The target was a glyoxalase-like domain-containing protein from Nocardia.

Target sequence: MTSGDQPPAEERHGDEIASIRDQLRSIEDTAGAGYRVVREPNPPYGWNLVDPTGVVVCSGPLDRLELWVTRRNTESGQ

Starting binder sequence: SPIPKTEDELYDFLFSAAKKSLEMKTVKGQLAFNREVLSRLEKSKVDSKRKRKAMEFLRSSIAEYEKLPDKPIPESELESPMQSFILYVLLPNN

The two are predicted to dock like this:
Amino acid sequence: MTSGDQPPAEERHGDEIASIRDQLRSIEDTAGAGYRVVREPNPPYGWNLVDPTGVVVCSGPLDRLELWVTRRNTESGQ
Amino acid sequence: SPIPKTEDELYDFLFSAAKKSLEMKTVKGQLAFNREVLSRLEKSKVDSKRKRKAMEFLRSSIAEYEKLPDKPIPESELESPMQSFILYVLLPNN
Repeated sequence: MTSGDQPPAEERHGDEIASIRDQLRSIEDTAGAGYRVVREPNPPYGWNLVDPTGVVVCSGPLDRLELWVTRRNTESGQ
Repeated sequence: SPIPKTEDELYDFLFSAAKKSLEMKTVKGQLAFNREVLSRLEKSKVDSKRKRKAMEFLRSSIAEYEKLPDKPIPESELESPMQSFILYVLLPNN
């Protein structure tokens, strides 16, 4: 198969894009009911993990939110 | 990369631009890069929702960066806008 015989761009890049979406969903699922990951539209352009009461408990790139939730759950036995 | 002429070329262009944005490590660099990408999209004759969403994102990003003094951008602050762009613009929606 040569480089000139490639599938459409959306198919070729879809796995990486889906990985980002899946990481976001996984963070919400791992965080628990009522938690949401919300895009921060203003600098420093991060993600906000919002608890069920509306409080931002962690901000930053998705990797940081993932680490926060994982650590919380490990420490709490959840 | 040349001005995209098809939706497939537009997708590749936008994906490549998102990844390349990580190389612009200052406010001035991000501003110049966002303006260049926007300029190329303005010249593209592709007429699609994806192009309009990309231009909307870039205009908002430019407006926000214009408010900041020129300074280095920490590496931890480069990935989030790139991920947000990818999800907003490139992720398929119905």

All structures and binding effects described here were computed, not measured.

## Mutant 1: E64T

Binder E64, in helix 3, lay against target P43. Replacing it with threonine left predicted affinity essentially unchanged. T64 kept the proline contact, suggesting that the charge contributed little. The starting binder remained the template, the best design so far and the basis of each new mutant.

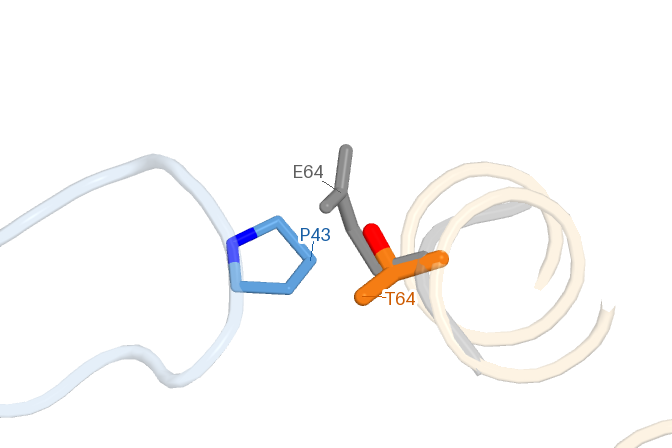
E64T beside target P43, with the old binder overlaid on the new pose (old side chain gray, new orange, target blue). Each close-up shows one of several predicted models, with close polar atoms joined by dashes; the text follows the consensus of the predictions, so the two can differ.

## Mutant 2: S61T

S61T added a methyl group to a helix 3 serine that only grazed target Y45. The mutant matched the template in silico and was not kept. T61 brushed target P43 and Y45, probably too lightly to matter.

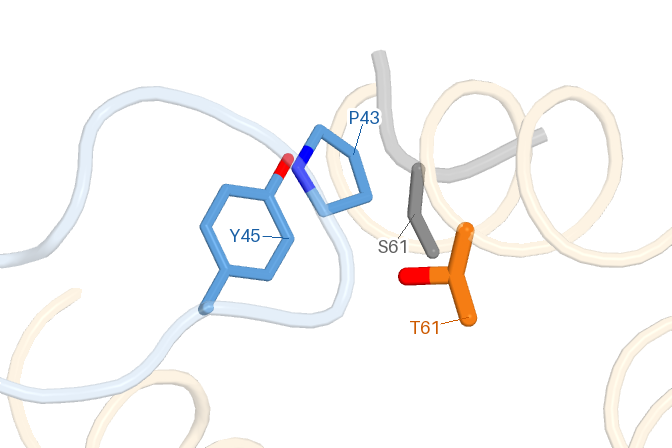
S61T with target P43 and Y45.

## Mutant 3: E64S

E64S shortened the binder side chain resting on target P43. Predicted affinity held steady, and the template stayed. S64 made no consistent target contact, implying that the glutamate's packing had been worth little.

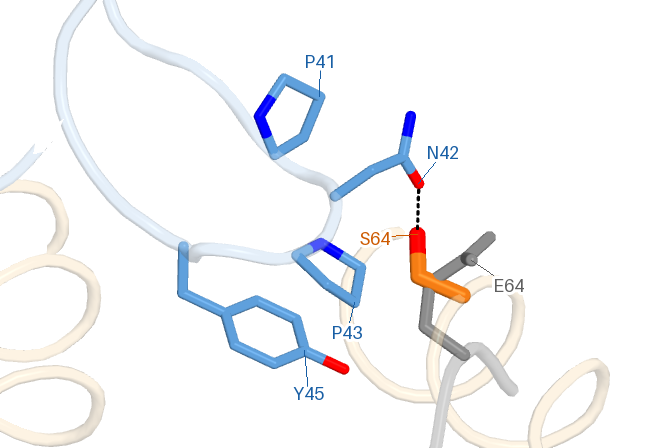
E64S with target P41, N42, P43 and Y45.

## Mutant 4: F15Y and L87Y

Tyrosines replaced binder F15 in helix 1, which touched target H13, E16 and I17, and binder L87 in helix 4, which touched target I20, R21 and W47. Predicted affinity decreased, and both mutations were dropped. Y15 hydrogen-bonded to target E16, while Y87 exchanged target R21 for L24. A larger, more polar ring may have suited the hydrophobic patch around position 87 poorly, although this pair did not separate the two effects.

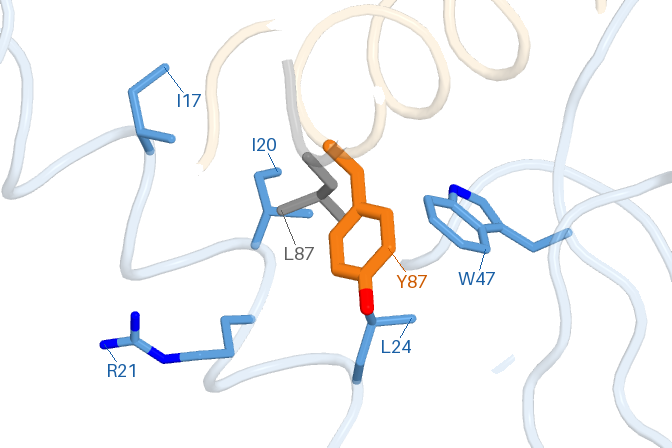
L87Y with target I17, I20, R21, L24 and W47.

## Mutant 5: Y11N and S76Y

Binder Y11, in helix 1, covered target A9, E10, H13 and I17, while binder S76, in helix 4, skimmed target P61 and R64. Combining Y11N with S76Y gave a poorer predicted binder, which was set aside. Its pose was too uncertain to assign contacts. Loss of aromatic packing at position 11 was a plausible cause, but S76Y could not be excluded.

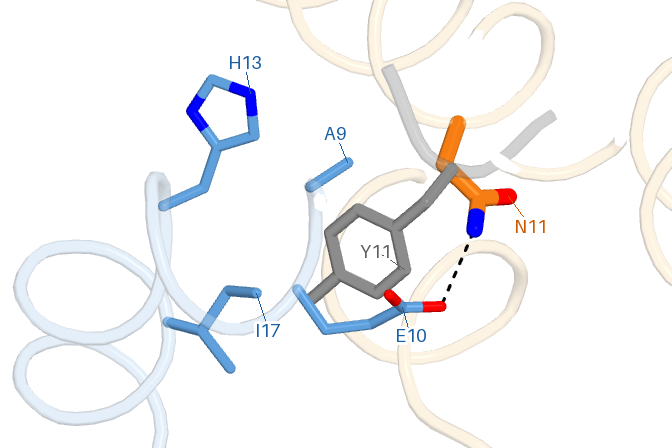
Y11N with target A9, E10, H13 and I17.

## Mutant 6: E64Y

E64Y placed an aromatic ring where the binder's glutamate met target P43. Predicted affinity increased greatly, and this mutant became the template. Y64 spanned target P43 and P44. Aromatic faces pack well against proline rings, which may explain why tyrosine helped where threonine and serine had not. Elsewhere, binder R50 gained a salt bridge to target E10, binder S60 reached target P43, and the backbone of binder F57 hydrogen-bonded to target Y45, although some other packing was lost.

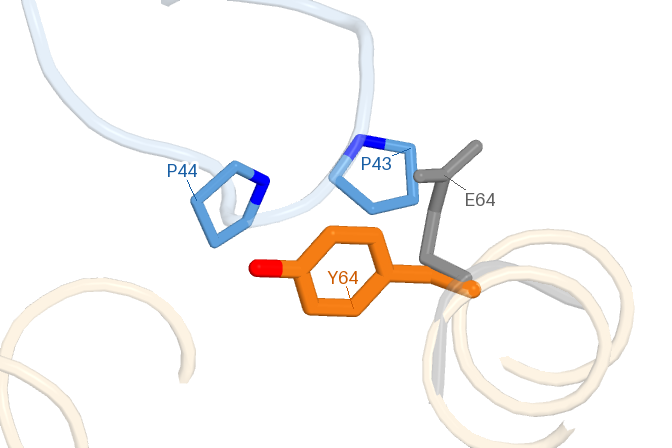
E64Y with target P43 and P44, the old binder overlaid on the new pose.

## Mutant 7: S61T

S61T was next made on the Y64 template, where the serine lightly touched target P43 and Y45. Predicted affinity was similar, so serine was retained. T61 hydrogen-bonded to target Y45, but binder S80 lost its contacts with the target's Y45 backbone and P61, possibly cancelling any gain.

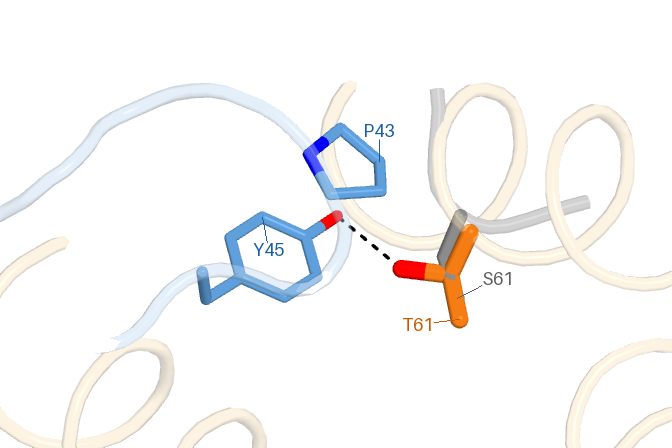
S61T near target P43 and Y45.

## Mutant 8: F15L and S84W

F15L removed the binder ring lying against target H13 and E16, and S84W enlarged a helix 4 serine hydrogen-bonded to target R39. Predicted affinity was far lower, and neither was kept. L15 touched only target H13. W84 contacted target R39 to P41 and Y45 to W47 and bonded to the E40 backbone, but binder D8 lost its salt bridge to target R12, and binder F57 its bond to target Y45. The bulky indole may have shifted the binder, with reduced packing at position 15 another possible cost.

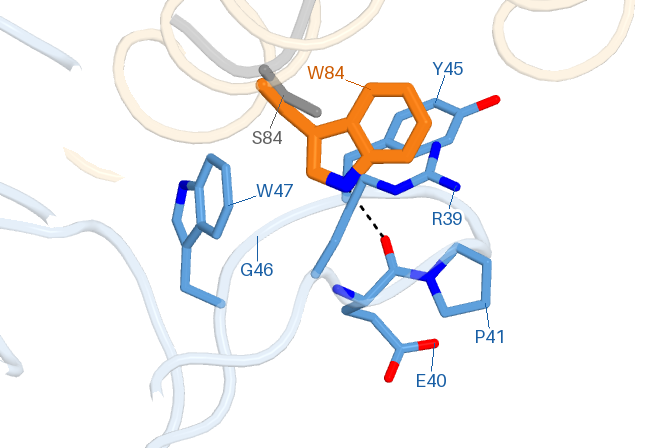
S84W with target R39 to P41 and Y45 to W47.

## Mutant 9: F57I and S61L

In binder helix 3, F57 met target Y45 through packing and a backbone hydrogen bond, and S61 grazed target P43 and Y45. With F57I and S61L, the binder underperformed in silico, so the template stood. Both new side chains touched target Y45, and L61 also reached target P44. However, Y45 lost its hydrogen bonds to binder positions 57 and 80 and its packing with binder P81, which the added hydrophobic contacts apparently could not offset.

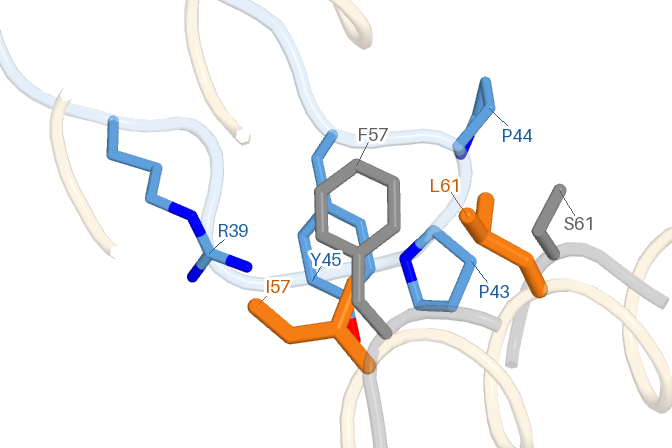
F57I and S61L with target R39, P43, P44 and Y45.

## Mutant 10: S84N and L91D

S84N altered the binder serine bonded to target R39, and L91D a loop leucine resting on target I17 and R21. The pair outperformed the template in silico, and both were carried forward with Y64. N84 kept the R39 bond, lay against target Y45 and W47, and hydrogen-bonded to the target backbone at E40, Y45 and G46. D91 still touched target I17 and formed a salt bridge with R21. Either the backbone bonding or the charge pairing, or both, could have produced the gain.

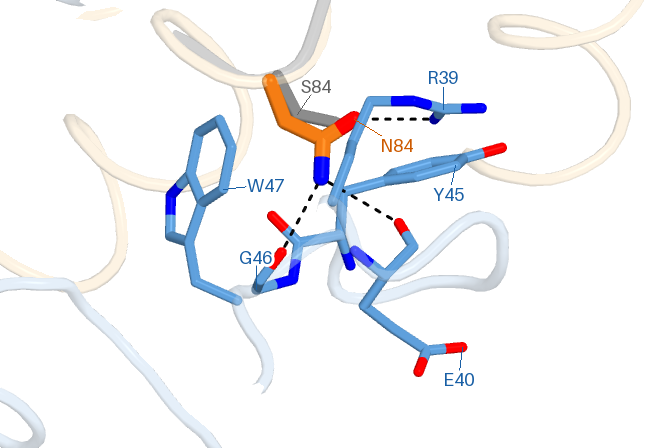
S84N with target R39, E40, Y45, G46 and W47.

## Mutant 11: P81A

Binder P81, in helix 4, sat against target Y45. Alanine there made no appreciable difference to predicted affinity and was not adopted. A81 only skimmed target P44 and Y45, and binder S80 switched its bond from the target backbone at Y45 to that at L62. The proline's packing thus seemed dispensable.

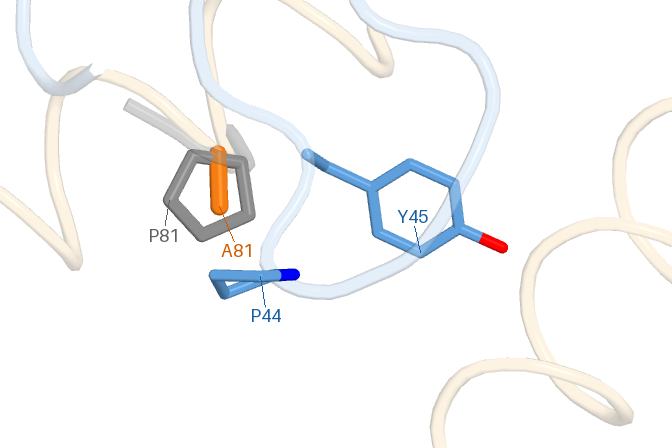
P81A with target P44 and Y45.

## Mutant 12: N84E

N84E put a carboxylate in place of the binder amide bonded to target R39 and the backbone of E40, Y45 and G46. Predicted affinity decreased sharply, and N84 stayed. E84 formed a salt bridge with target R39, but of those backbone bonds only the one to G46 survived. Binder S80 also lost its bond to target Y45. Unlike an amide, a carboxylate cannot donate hydrogen bonds to backbone carbonyls, which probably outweighed the charge pairing.

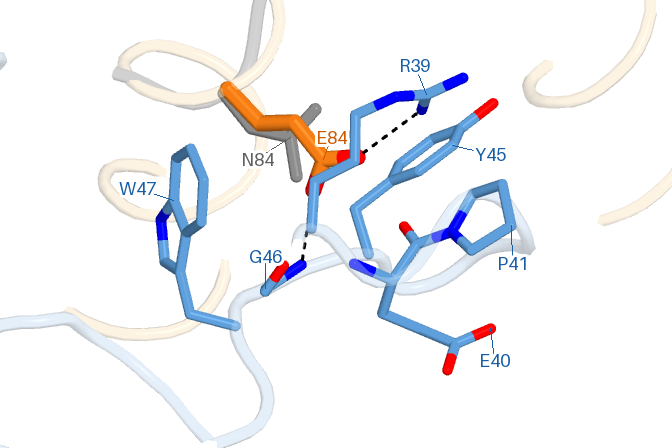
N84E with target R39 to P41 and Y45 to W47.

## Mutant 13: F15Y

F15Y, now alone, added a hydroxyl to the binder ring against target H13 and E16. It was an equivalent predicted binder and was not kept. Y15 preserved the packing and hydrogen-bonded to target E16, perhaps merely replacing water. Although the template differed, this pointed to L87Y as the likelier liability in mutant 4.

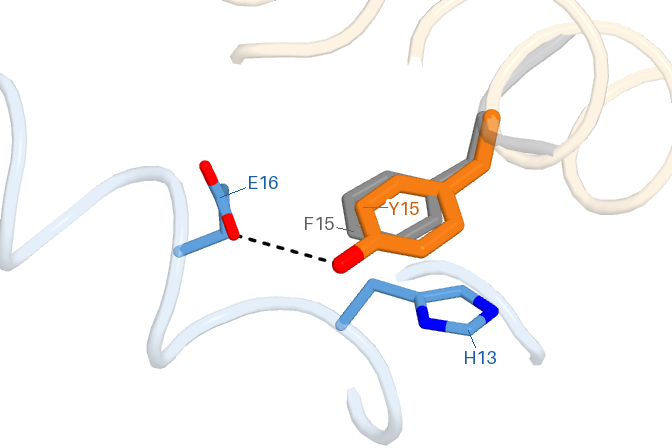
F15Y with target H13 and E16.

## Mutant 14: F15L and S80N

F15L, at the contact with target H13 and E16, was paired with S80N, at a helix 4 serine that touched target P61 and bonded to the Y45 backbone. Predicted affinity was lower, and the template was retained. N80 bonded instead to target W47 and the L62 backbone. As in mutant 8, position 15 lost target E16 and binder D8 lost its salt bridge to target R12. This recurrence cast suspicion on F15L without isolating it.

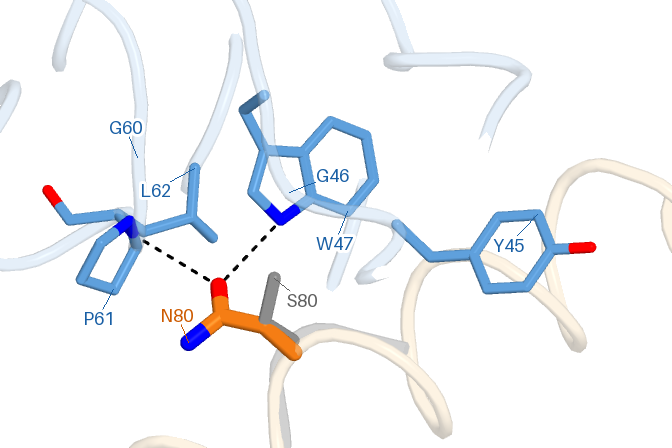
S80N with target Y45 to W47 and G60 to L62.

## Mutant 15: N93G

N93G removed a binder loop side chain that scarcely reached target R21. Predicted affinity was unaffected, leaving the template in place. G93 had no stable target contact, consistent with a peripheral position.

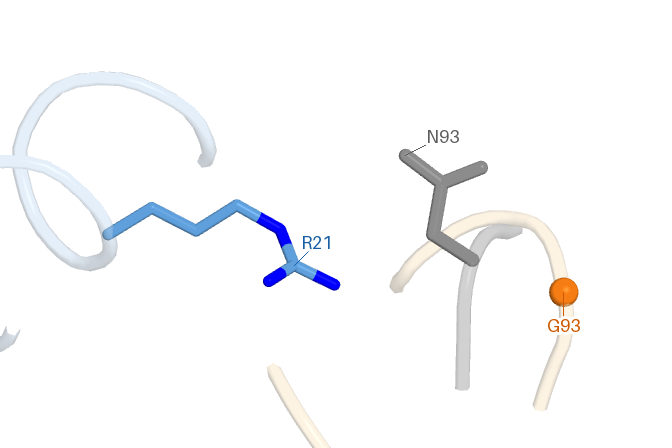
N93G with target R21.

## Mutant 16: N84Q

N84Q lengthened the binder residue bonded to target R39 and the backbone of E40, Y45 and G46. The mutant performed on par with the template in silico and did not replace it. Q84 kept the backbone bonds but not the bond to R39, and binder Q83 gained one to target W47. Together with N84E, this suggested that bonding to the backbone mattered more than engaging the arginine.

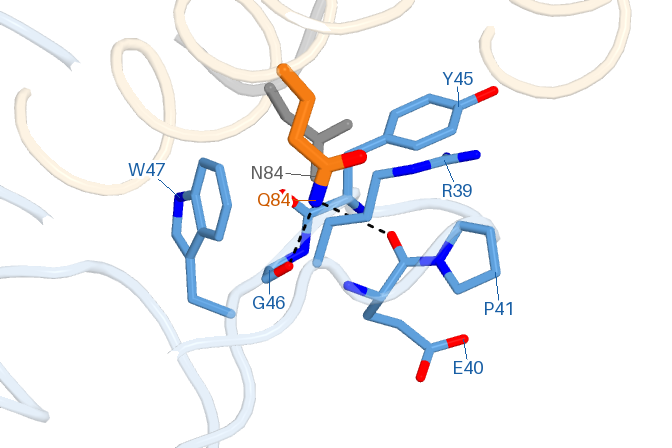
N84Q with target R39 to P41 and Y45 to W47.

## Mutant 17: Y11F and V27R

Y11F took the hydroxyl from the binder ring on target A9, E10 and H13, while V27R changed a helix 2 residue with no lasting target contact. Predicted affinity stayed level, and neither was adopted. F11 kept those contacts and added target I17, while R27 remained off the interface. The hydroxyl therefore appeared unnecessary.

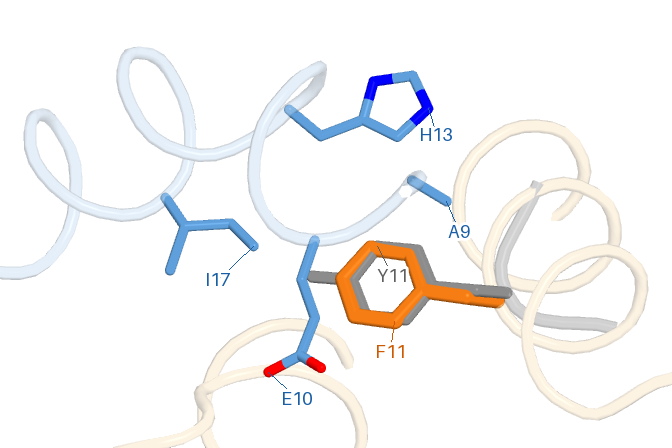
Y11F with target A9, E10, H13 and I17.

## Mutant 18: Y88E

Binder Y88, in helix 4, leaned on target R39. Glutamate there made a poorer predicted binder and was discarded. E88 still touched R39 and added a salt bridge to it. That pairing may not have repaid the cost of desolvating the charges and losing an aromatic face against the arginine.

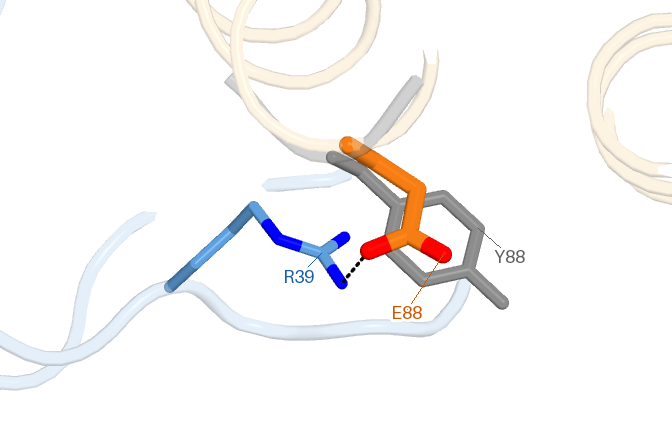
Y88E with target R39.

## Final design and target preferences

The best design was mutant 10, which carried E64Y, S84N and L91D and had far higher predicted affinity than the starting binder.

Final binder sequence: SPIPKTEDELYDFLFSAAKKSLEMKTVKGQLAFNREVLSRLEKSKVDSKRKRKAMEFLRSSIAYYEKLPDKPIPESELESPMQNFILYVLDPNN

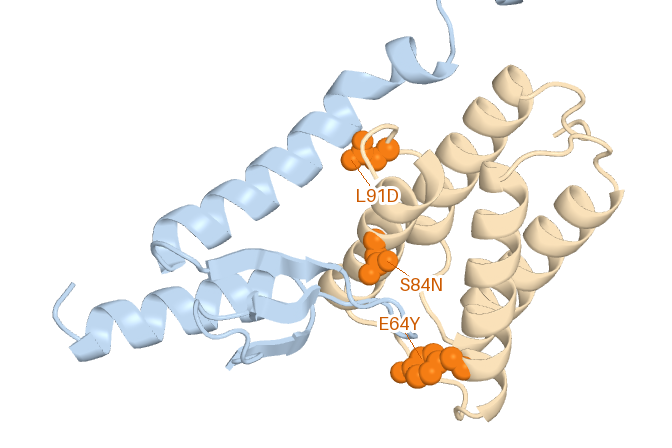
The final complex, with the target pale blue, the binder pale orange and side chains differing from the start as orange spheres.

The predictions favored a binder that engaged both the target's P43 to G46 loop and its helix from A9 to R21. At the loop, they favored an aromatic residue at binder position 64, against the prolines, and a neutral amide, asparagine or glutamine, at 84 to bond with the backbone. Binder F57 and S80 also held target Y45, and tyrosine was preferred to glutamate at 88, beside target R39.

Along the target helix, the predictions favored aromatic rings at binder positions 11 and 15, leucine at 87 and aspartate at 91 facing target R21, although these preferences rested on paired mutations. Binder D8 and D12 formed modelled salt bridges with target R12, as did binder K19 with target E16, but none was varied.

The predictions argued against glutamate at binder position 84 or 88, despite the salt bridge to target R39. Less certainly, they disfavored tryptophan at 84, tyrosine at 87, loss of the ring at 11 or 15, and F57I combined with S61L.